User: The target is a DUF29 domain-containing protein from Cyanobacteriota: MEPQVQAKSTSLYNADYQLWLEHTVAQLKAQDFSNLDLENLIEEIASLGKSDKRAILSYLLRLCEHLLKLKYWESERELCFRNWILEVNNFRSEIELILKDSPSLKPFLSETFLASYQKARKNMLKAIELPSDFIPQEPEFTLEQALDEDWLPPGNQQGGSD

The starting design is an 84-residue minibinder: SRRMSYREAKRLFRDVGEKFLDFYEEGKKGNLDLDAMYKMLEILVKMKLLLHKNEGKETVDVDKMMSLVNSFDDVLADWERRNN

Backbone model:
Amino acid sequence: MEPQVQAKSTSLYNADYQLWLEHTVAQLKAQDFSNLDLENLIEEIASLGKSDKRAILSYLLRLCEHLLKLKYWESERELCFRNWILEVNNFRSEIELILKDSPSLKPFLSETFLASYQKARKNMLKAIELPSDFIPQEPEFTLEQALDEDWLPPGNQQGGSD
Amino acid sequence: SRRMSYREAKRLFRDVGEKFLDFYEEGKKGNLDLDAMYKMLEILVKMKLLLHKNEGKETVDVDKMMSLVNSFDDVLADWERRNN
């Protein structure tokens, strides 16, 4: 009847992250390895072990993909619109957090925007099964528009009930 | 004392974390050195705690962060000498 000890450590990770960190340090110093929340500790390291450049590029790719979904995936829009908006907001917020911590990445993001758009375009043409000329080879929005929390592709403006 | 940007401190944590993950995944294939693993984990959690305590600030103490990075590198190097 000892599974609750491991479950309590896992519960602390979710309930109070600061306290979980302090408790984990104390466990390691005391060589209390049997109660260590190893699974969450490994995952914490894995989630933070990626470079800022790889993270911001991943978010930019996914942002471009969702902006293209909003513009071109009409058959799924009625069911998925709210979820796509939520994802766009999330990707924008994650990019903003990285740029706030690392403003020097803005030029890097500008330099890679076209490549990220091209990859997103290819992914969306395949997923939507559209002819290649339905999505422009060059983006019809700027990086600044993509990152603007108040901007959506034409025909998708929030506040349509206003 | 000398200060580094919070961003640079986060980058150092990620770089050290990647070294640990390489060690951990390689060890899982055969003979994971638990003593080395727990020493590395203690250092990583101390680095994360230092970052968390300085969240919202623009800088982190260079001496504190580099002491942890160097300690990690020493544990890893000792392990590599014993196993390679």

Where do they meet?

Expert: The binder's first two helices cover a helical, largely hydrophobic face that includes target L21, V25, L28, I42, I45 and L48, with target E22, K29, D52 and D101 adding charge. All structures and effects of edits here are inferred by computation, not measured.

User: Does the V45K design bind more or less avidly than the start?

Expert: Far less avidly, by prediction. Binder V45, on helix 2, rests against target T24, V25 and L41. Lysine probably forces a long, charged side chain into this mostly nonpolar spot, and the binder no longer has a reliable placement.

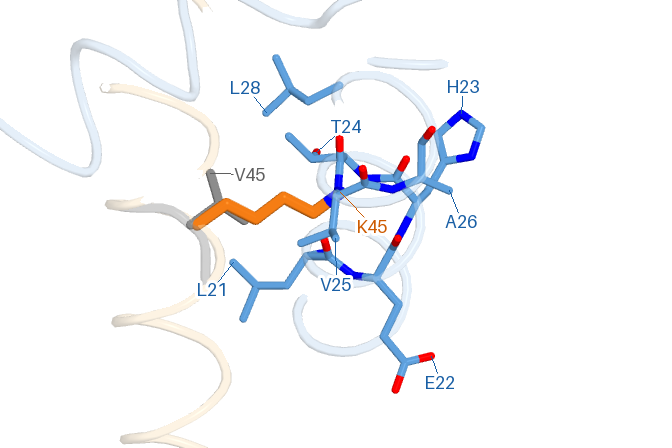
V45K overlaid on the earlier pose, with the old side chain gray, the new one orange, and target residues including T24 and V25 blue. Throughout, dashed lines are the polar contacts of just the one model drawn; the description keeps to bonds found in a majority of the models.

User: State how L21P, Y38I and E42W together alter the interaction.

Expert: The predicted interaction is greatly diminished. Binder L21 normally meets target I45 and A46, binder Y38 meets target L28, F33 and L36, and binder E42 meets target L28. Proline may disrupt helix 1, but the new complex is too uncertain to interpret, and any of the edits could contribute.

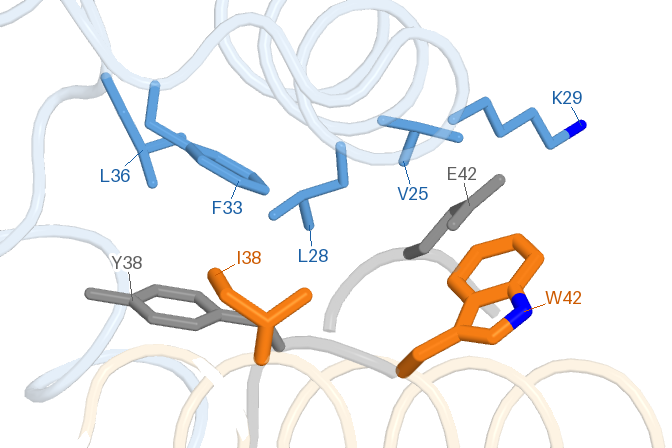
Y38I and E42W beside target L28, K29, F33 and L36.

User: Assess whether L41G damages binding.

Expert: It does; predicted binding suffers. Binder L41, on helix 2, only grazes target L28, L38, L41, I42 and I45, yet with glycine the docking becomes uncertain. Glycine may leave a gap among these hydrophobic residues or loosen the helix.

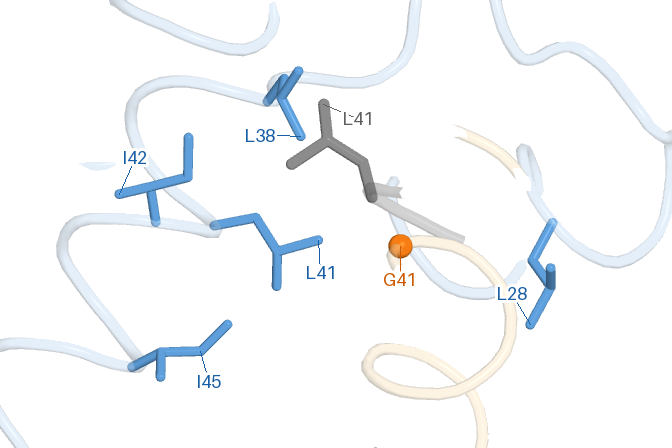
L41G among target L28, L38, L41, I42 and I45.

User: Compare the design carrying E42Q, L44N and H52Q with the running best: which binds more tightly?

Expert: Neither; the predictions look equivalent. Along helix 2, binder Q42 still touches target L28, and binder N44 target I45. Binder Q52 keeps the hydrogen bond to target Q18 but gives up histidine's packing against target Y17, Q18 and L21, suggesting that this packing is dispensable here.

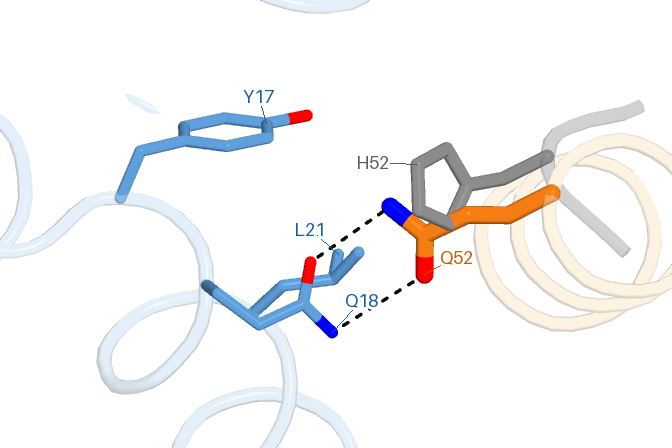
H52Q with target Y17, Q18 and L21.

User: How should V45A rank against the running best?

Expert: Above it in predicted binding, so it becomes the running best. Where valine pressed against target T24, V25 and L41, alanine only brushes the surface. Binder L41 now packs against target L28, and binder E42 against target K29, although binder K48 loses target Y17 and binder H52 loses target L21. A smaller side chain may let helix 2 settle better, which also fits the lysine result.

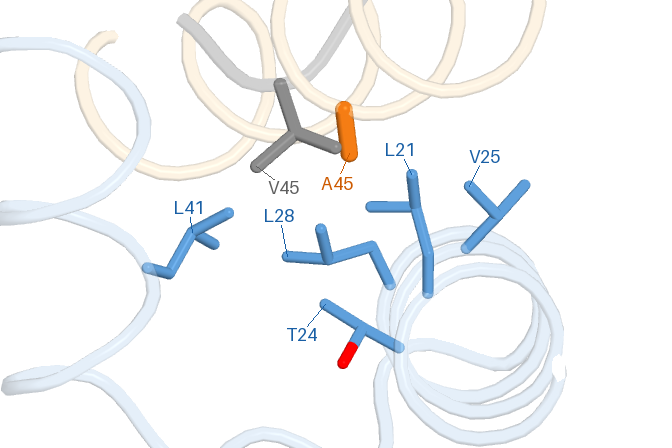
V45A facing target L21, T24, V25, L28 and L41.

User: Does adding R11N, F13L and Y38F improve binding?

Expert: No, the prediction is roughly neutral, so the edits are left behind. On helix 1, binder N11 loses arginine's glancing contact with target D101, while binder L13 keeps target L48 but loses target I45. Binder F38 holds target F33 and L36 as tyrosine did, hinting that the hydroxyl matters little.

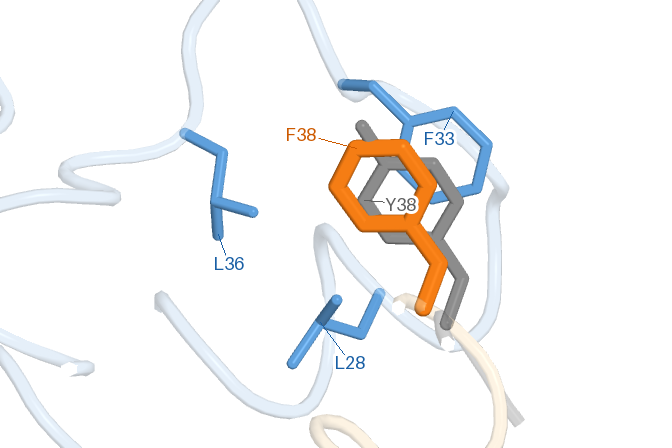
Y38F next to target L28, F33 and L36.

User: With L34E, K57E and S67D, is binding more or less avid?

Expert: About equally avid, as modelled. These binder positions lie in helix 2, a loop and helix 3, respectively. None engages the target consistently before or after, which probably explains why the added negative charge is tolerated.

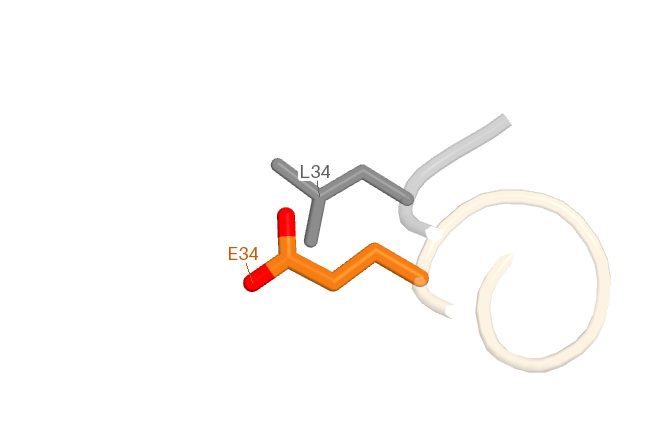
L34E, with no target residue near enough to draw.

User: State how R7D alters the interaction.

Expert: It leaves the predicted strength about the same. In the running best, binder R7 on helix 1 lies against target D101 and forms a salt bridge with it. Aspartate loses both interactions, so that pairing appears to contribute little.

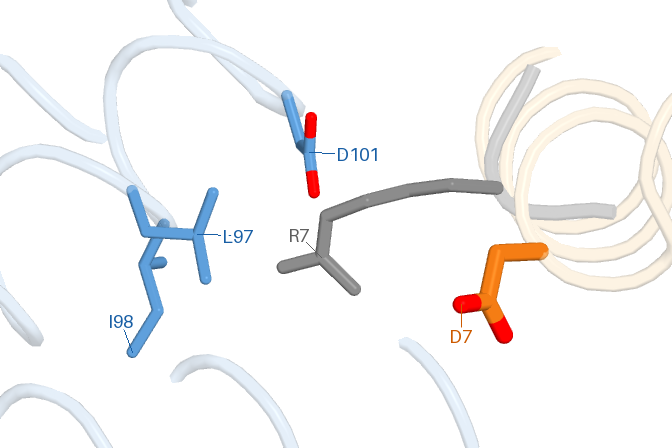
R7D with target L97, I98 and D101.

User: Assess whether Y38L damages binding.

Expert: It does; predicted binding suffers badly. Binder Y38 lays its ring against target F33 and L36, whereas leucine yields no convincing complex. Since phenylalanine is tolerated and the design containing isoleucine fares poorly, this patch seems to need an aromatic ring's breadth and reach, beyond simple hydrophobicity.

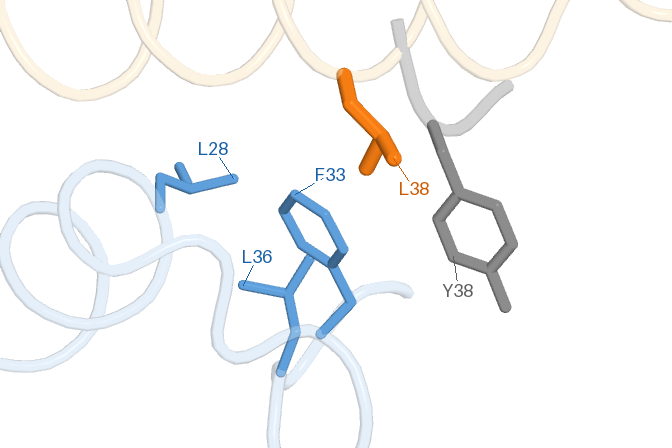
Y38L beside target L28, F33 and L36.

User: Which binds more tightly, the running best or the design with F20R, L21Y and L49M?

Expert: The running best, by a wide predicted margin. Its F20 and L21, on helix 1, cover target I42, I45 and A46, while its L49, on helix 2, meets target L21 and E22. The edited binder cannot be placed reliably. Burying arginine against isoleucines is a plausible cause, but the edits cannot be separated.

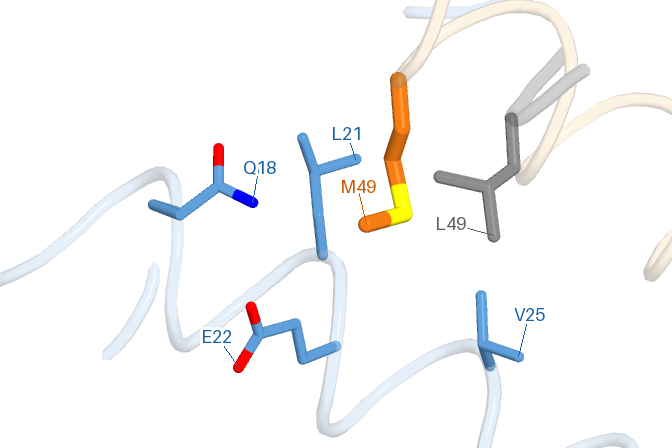
L49M with target Q18, L21, E22 and V25.

User: Where should K48M rank?

Expert: Above the running best in predicted binding, so it is carried forward with V45A. Binder K48, on helix 2, packed only against target L21; methionine also reaches target L41, E44 and L48. A flexible, uncharged chain probably fills this largely hydrophobic pocket without the cost of burying a charge.

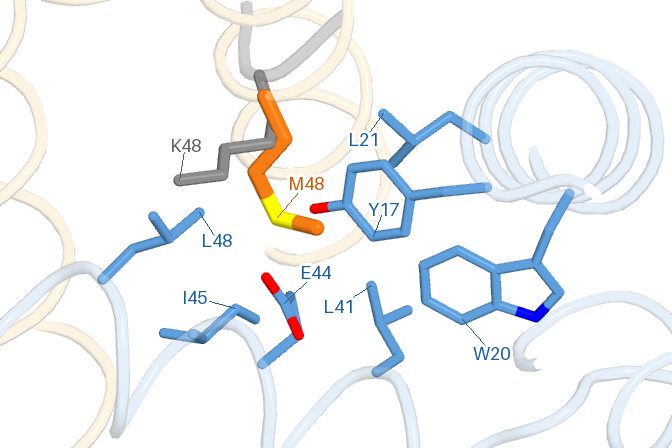
K48M among target L21, L41, E44 and L48.

User: Do F13L, E18R and K46M improve binding?

Expert: Yes, predicted binding improves, and all three join the running best. Binder L13 retains target L48 but drops target I45. Binder R18, on helix 1, loses glutamate's salt bridge to target K53. Binder M46, on helix 2, touches target V25 and K29 as lysine did. Removing a positive charge beside target K29 might help, but the contacts do not clearly explain the gain or single out an edit.

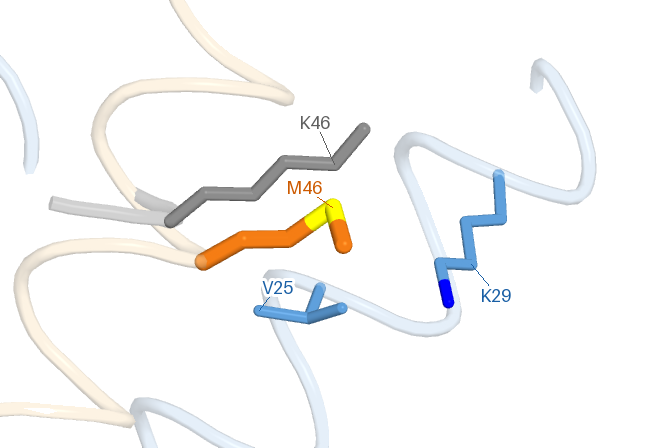
K46M alongside target V25 and K29.

User: Do L44Y, M48Y and L49R make binding more or less avid?

Expert: Much less avid, according to the prediction. These helix 2 positions normally cover target L21, E22, L41, E44 and I45, and no dependable arrangement emerges after the edits. The tyrosines may crowd the interface, and arginine may sit poorly against target L21 despite the acidic target E22 nearby.

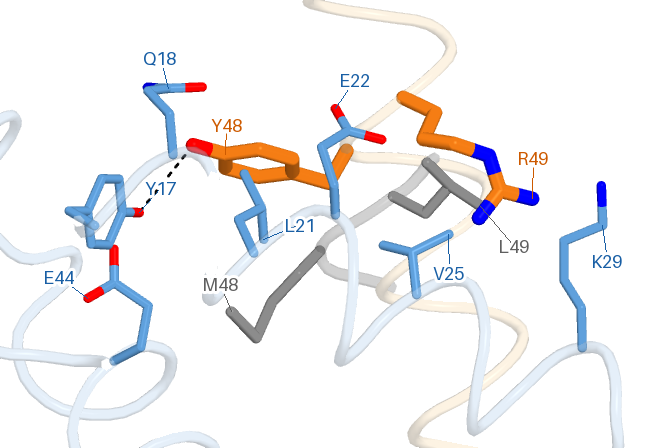
M48Y and L49R with target Y17, L21, E22 and E44.

User: State how E42R alters the interaction.

Expert: The computed interaction is essentially unaltered. Either side chain lies against target L28 and K29. Reversing the charge beside a lysine might seem costly, but this contact probably relies more on the side chain's carbon stem than on its tip.

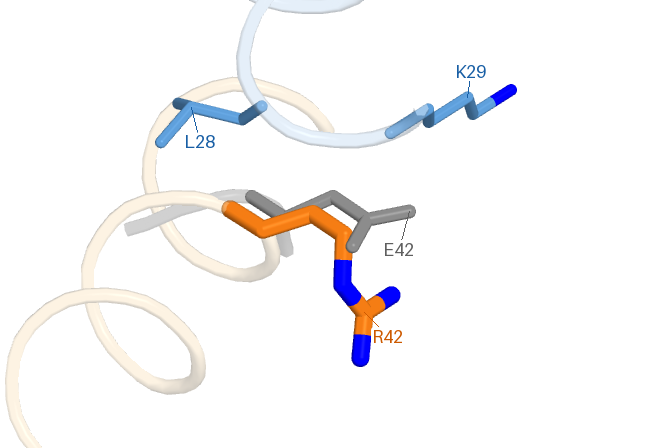
E42R next to target L28 and K29.

User: Assess whether D61S damages binding.

Expert: It doesn't; predicted binding is stable. Binder position 61 lies in a strand, and neither aspartate nor serine makes lasting contact with the target, so there is apparently little to gain or lose.

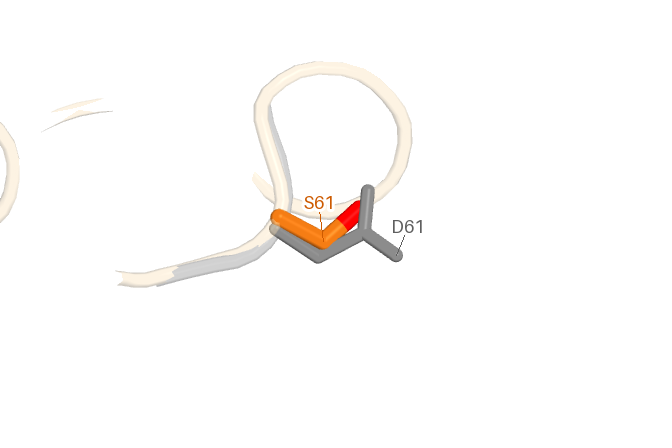
D61S, with the old binder overlaid on the new pose and no target residue close enough to show.

User: Compare the R11Y, Y24W and E42R design with the running best: which binds more tightly?

Expert: Neither is predicted to have the edge. Binder Y11 touches target D101, binder W24 on helix 1 touches target I42, and binder R42 touches target L28 and K29, all as their predecessors did. The new rings find no new partners, which may be why they add nothing.

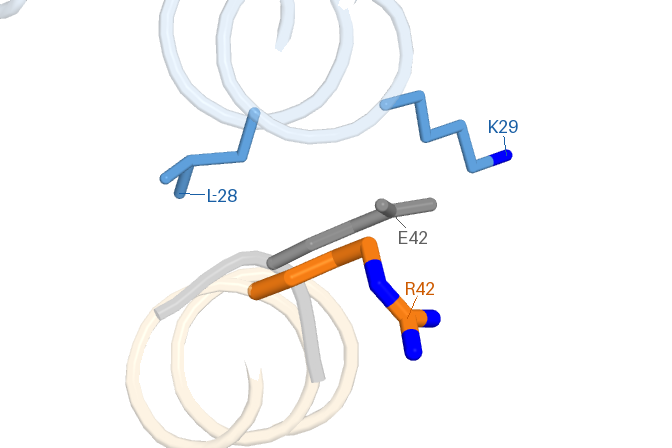
E42R in the combined design, with target L28 and K29.

User: How should the design with Y38F, M46K and E55R rank?

Expert: Level with the running best in predicted binding. Binder F38 keeps target F33 and L36, binder K46 keeps target V25 and K29, and binder R55, in a loop, gains a hydrogen bond to target Q18. Either methionine at binder position 46 matters little, or the other edits offset its loss.

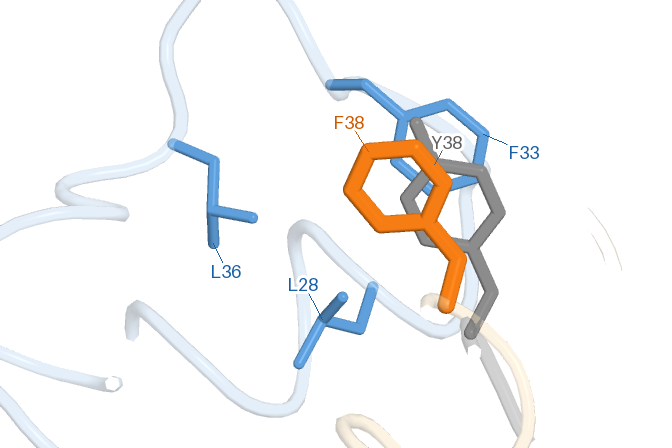
Y38F in the combined design, with target L28, F33 and L36.

User: Does M48L improve binding?

Expert: No, it is predicted to be roughly neutral, and methionine stays. Leucine preserves contact with target L21 and E44 while losing target L41. A medium-sized nonpolar side chain seems sufficient here.

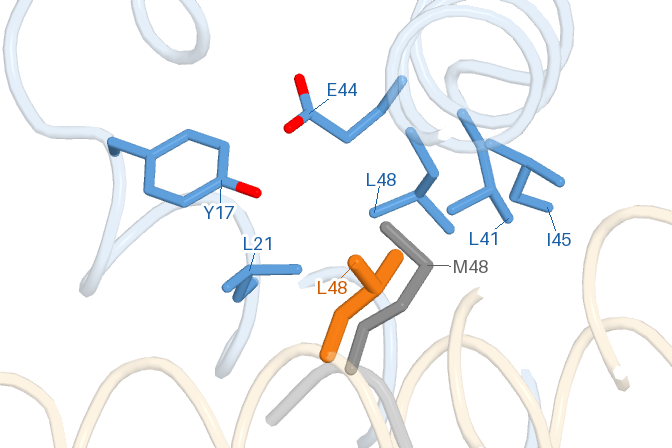
M48L among target L21, L41, E44 and L48.

User: Which design ranks highest overall?

Expert: The one carrying F13L, E18R, V45A, K46M and K48M, which has a confidently modelled interface and is predicted to bind far better than the start.

Its sequence is: SRRMSYREAKRLLRDVGRKFLDFYEEGKKGNLDLDAMYKMLEILAMMMLLLHKNEGKETVDVDKMMSLVNSFDDVLADWERRNN

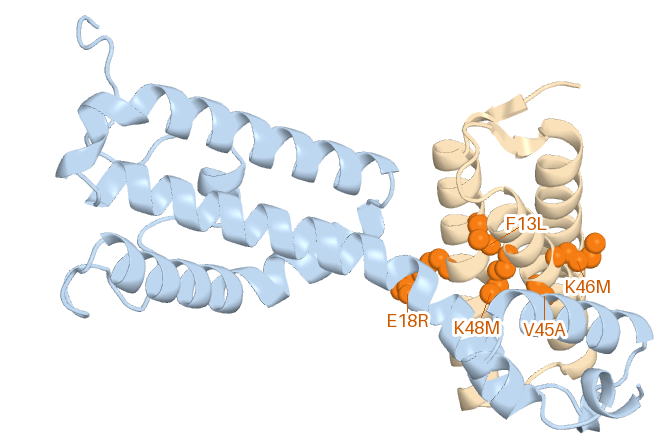
The whole final complex, with the target pale blue, the binder pale orange, and side chains that differ from the start as orange spheres.

User: What does this target want from a binder?

Expert: The predictions favor a closely fitted hydrophobic face across two helices. The clearest preferences are an aromatic ring at binder position 38 against target F33 and L36, a small alanine at binder 45 near target V25, and methionine or leucine at binder 48 against target L21 and E44. Binder L41 is also worth keeping.

Binder F20 and L21, over target I45, and binder L49, over target L21, look best left hydrophobic, though that evidence comes from combined edits. Likewise, binder L13, R18 and M46 are favored only as a group. Binder positions 7 and 42 tolerate charge reversal, and the designs that change only positions away from the interface make little difference.

The predictions argue against lysine at binder 45, glycine at 41 and leucine at 38, and, less directly, against proline in helix 1 or added charge and bulk in the middle of the hydrophobic face.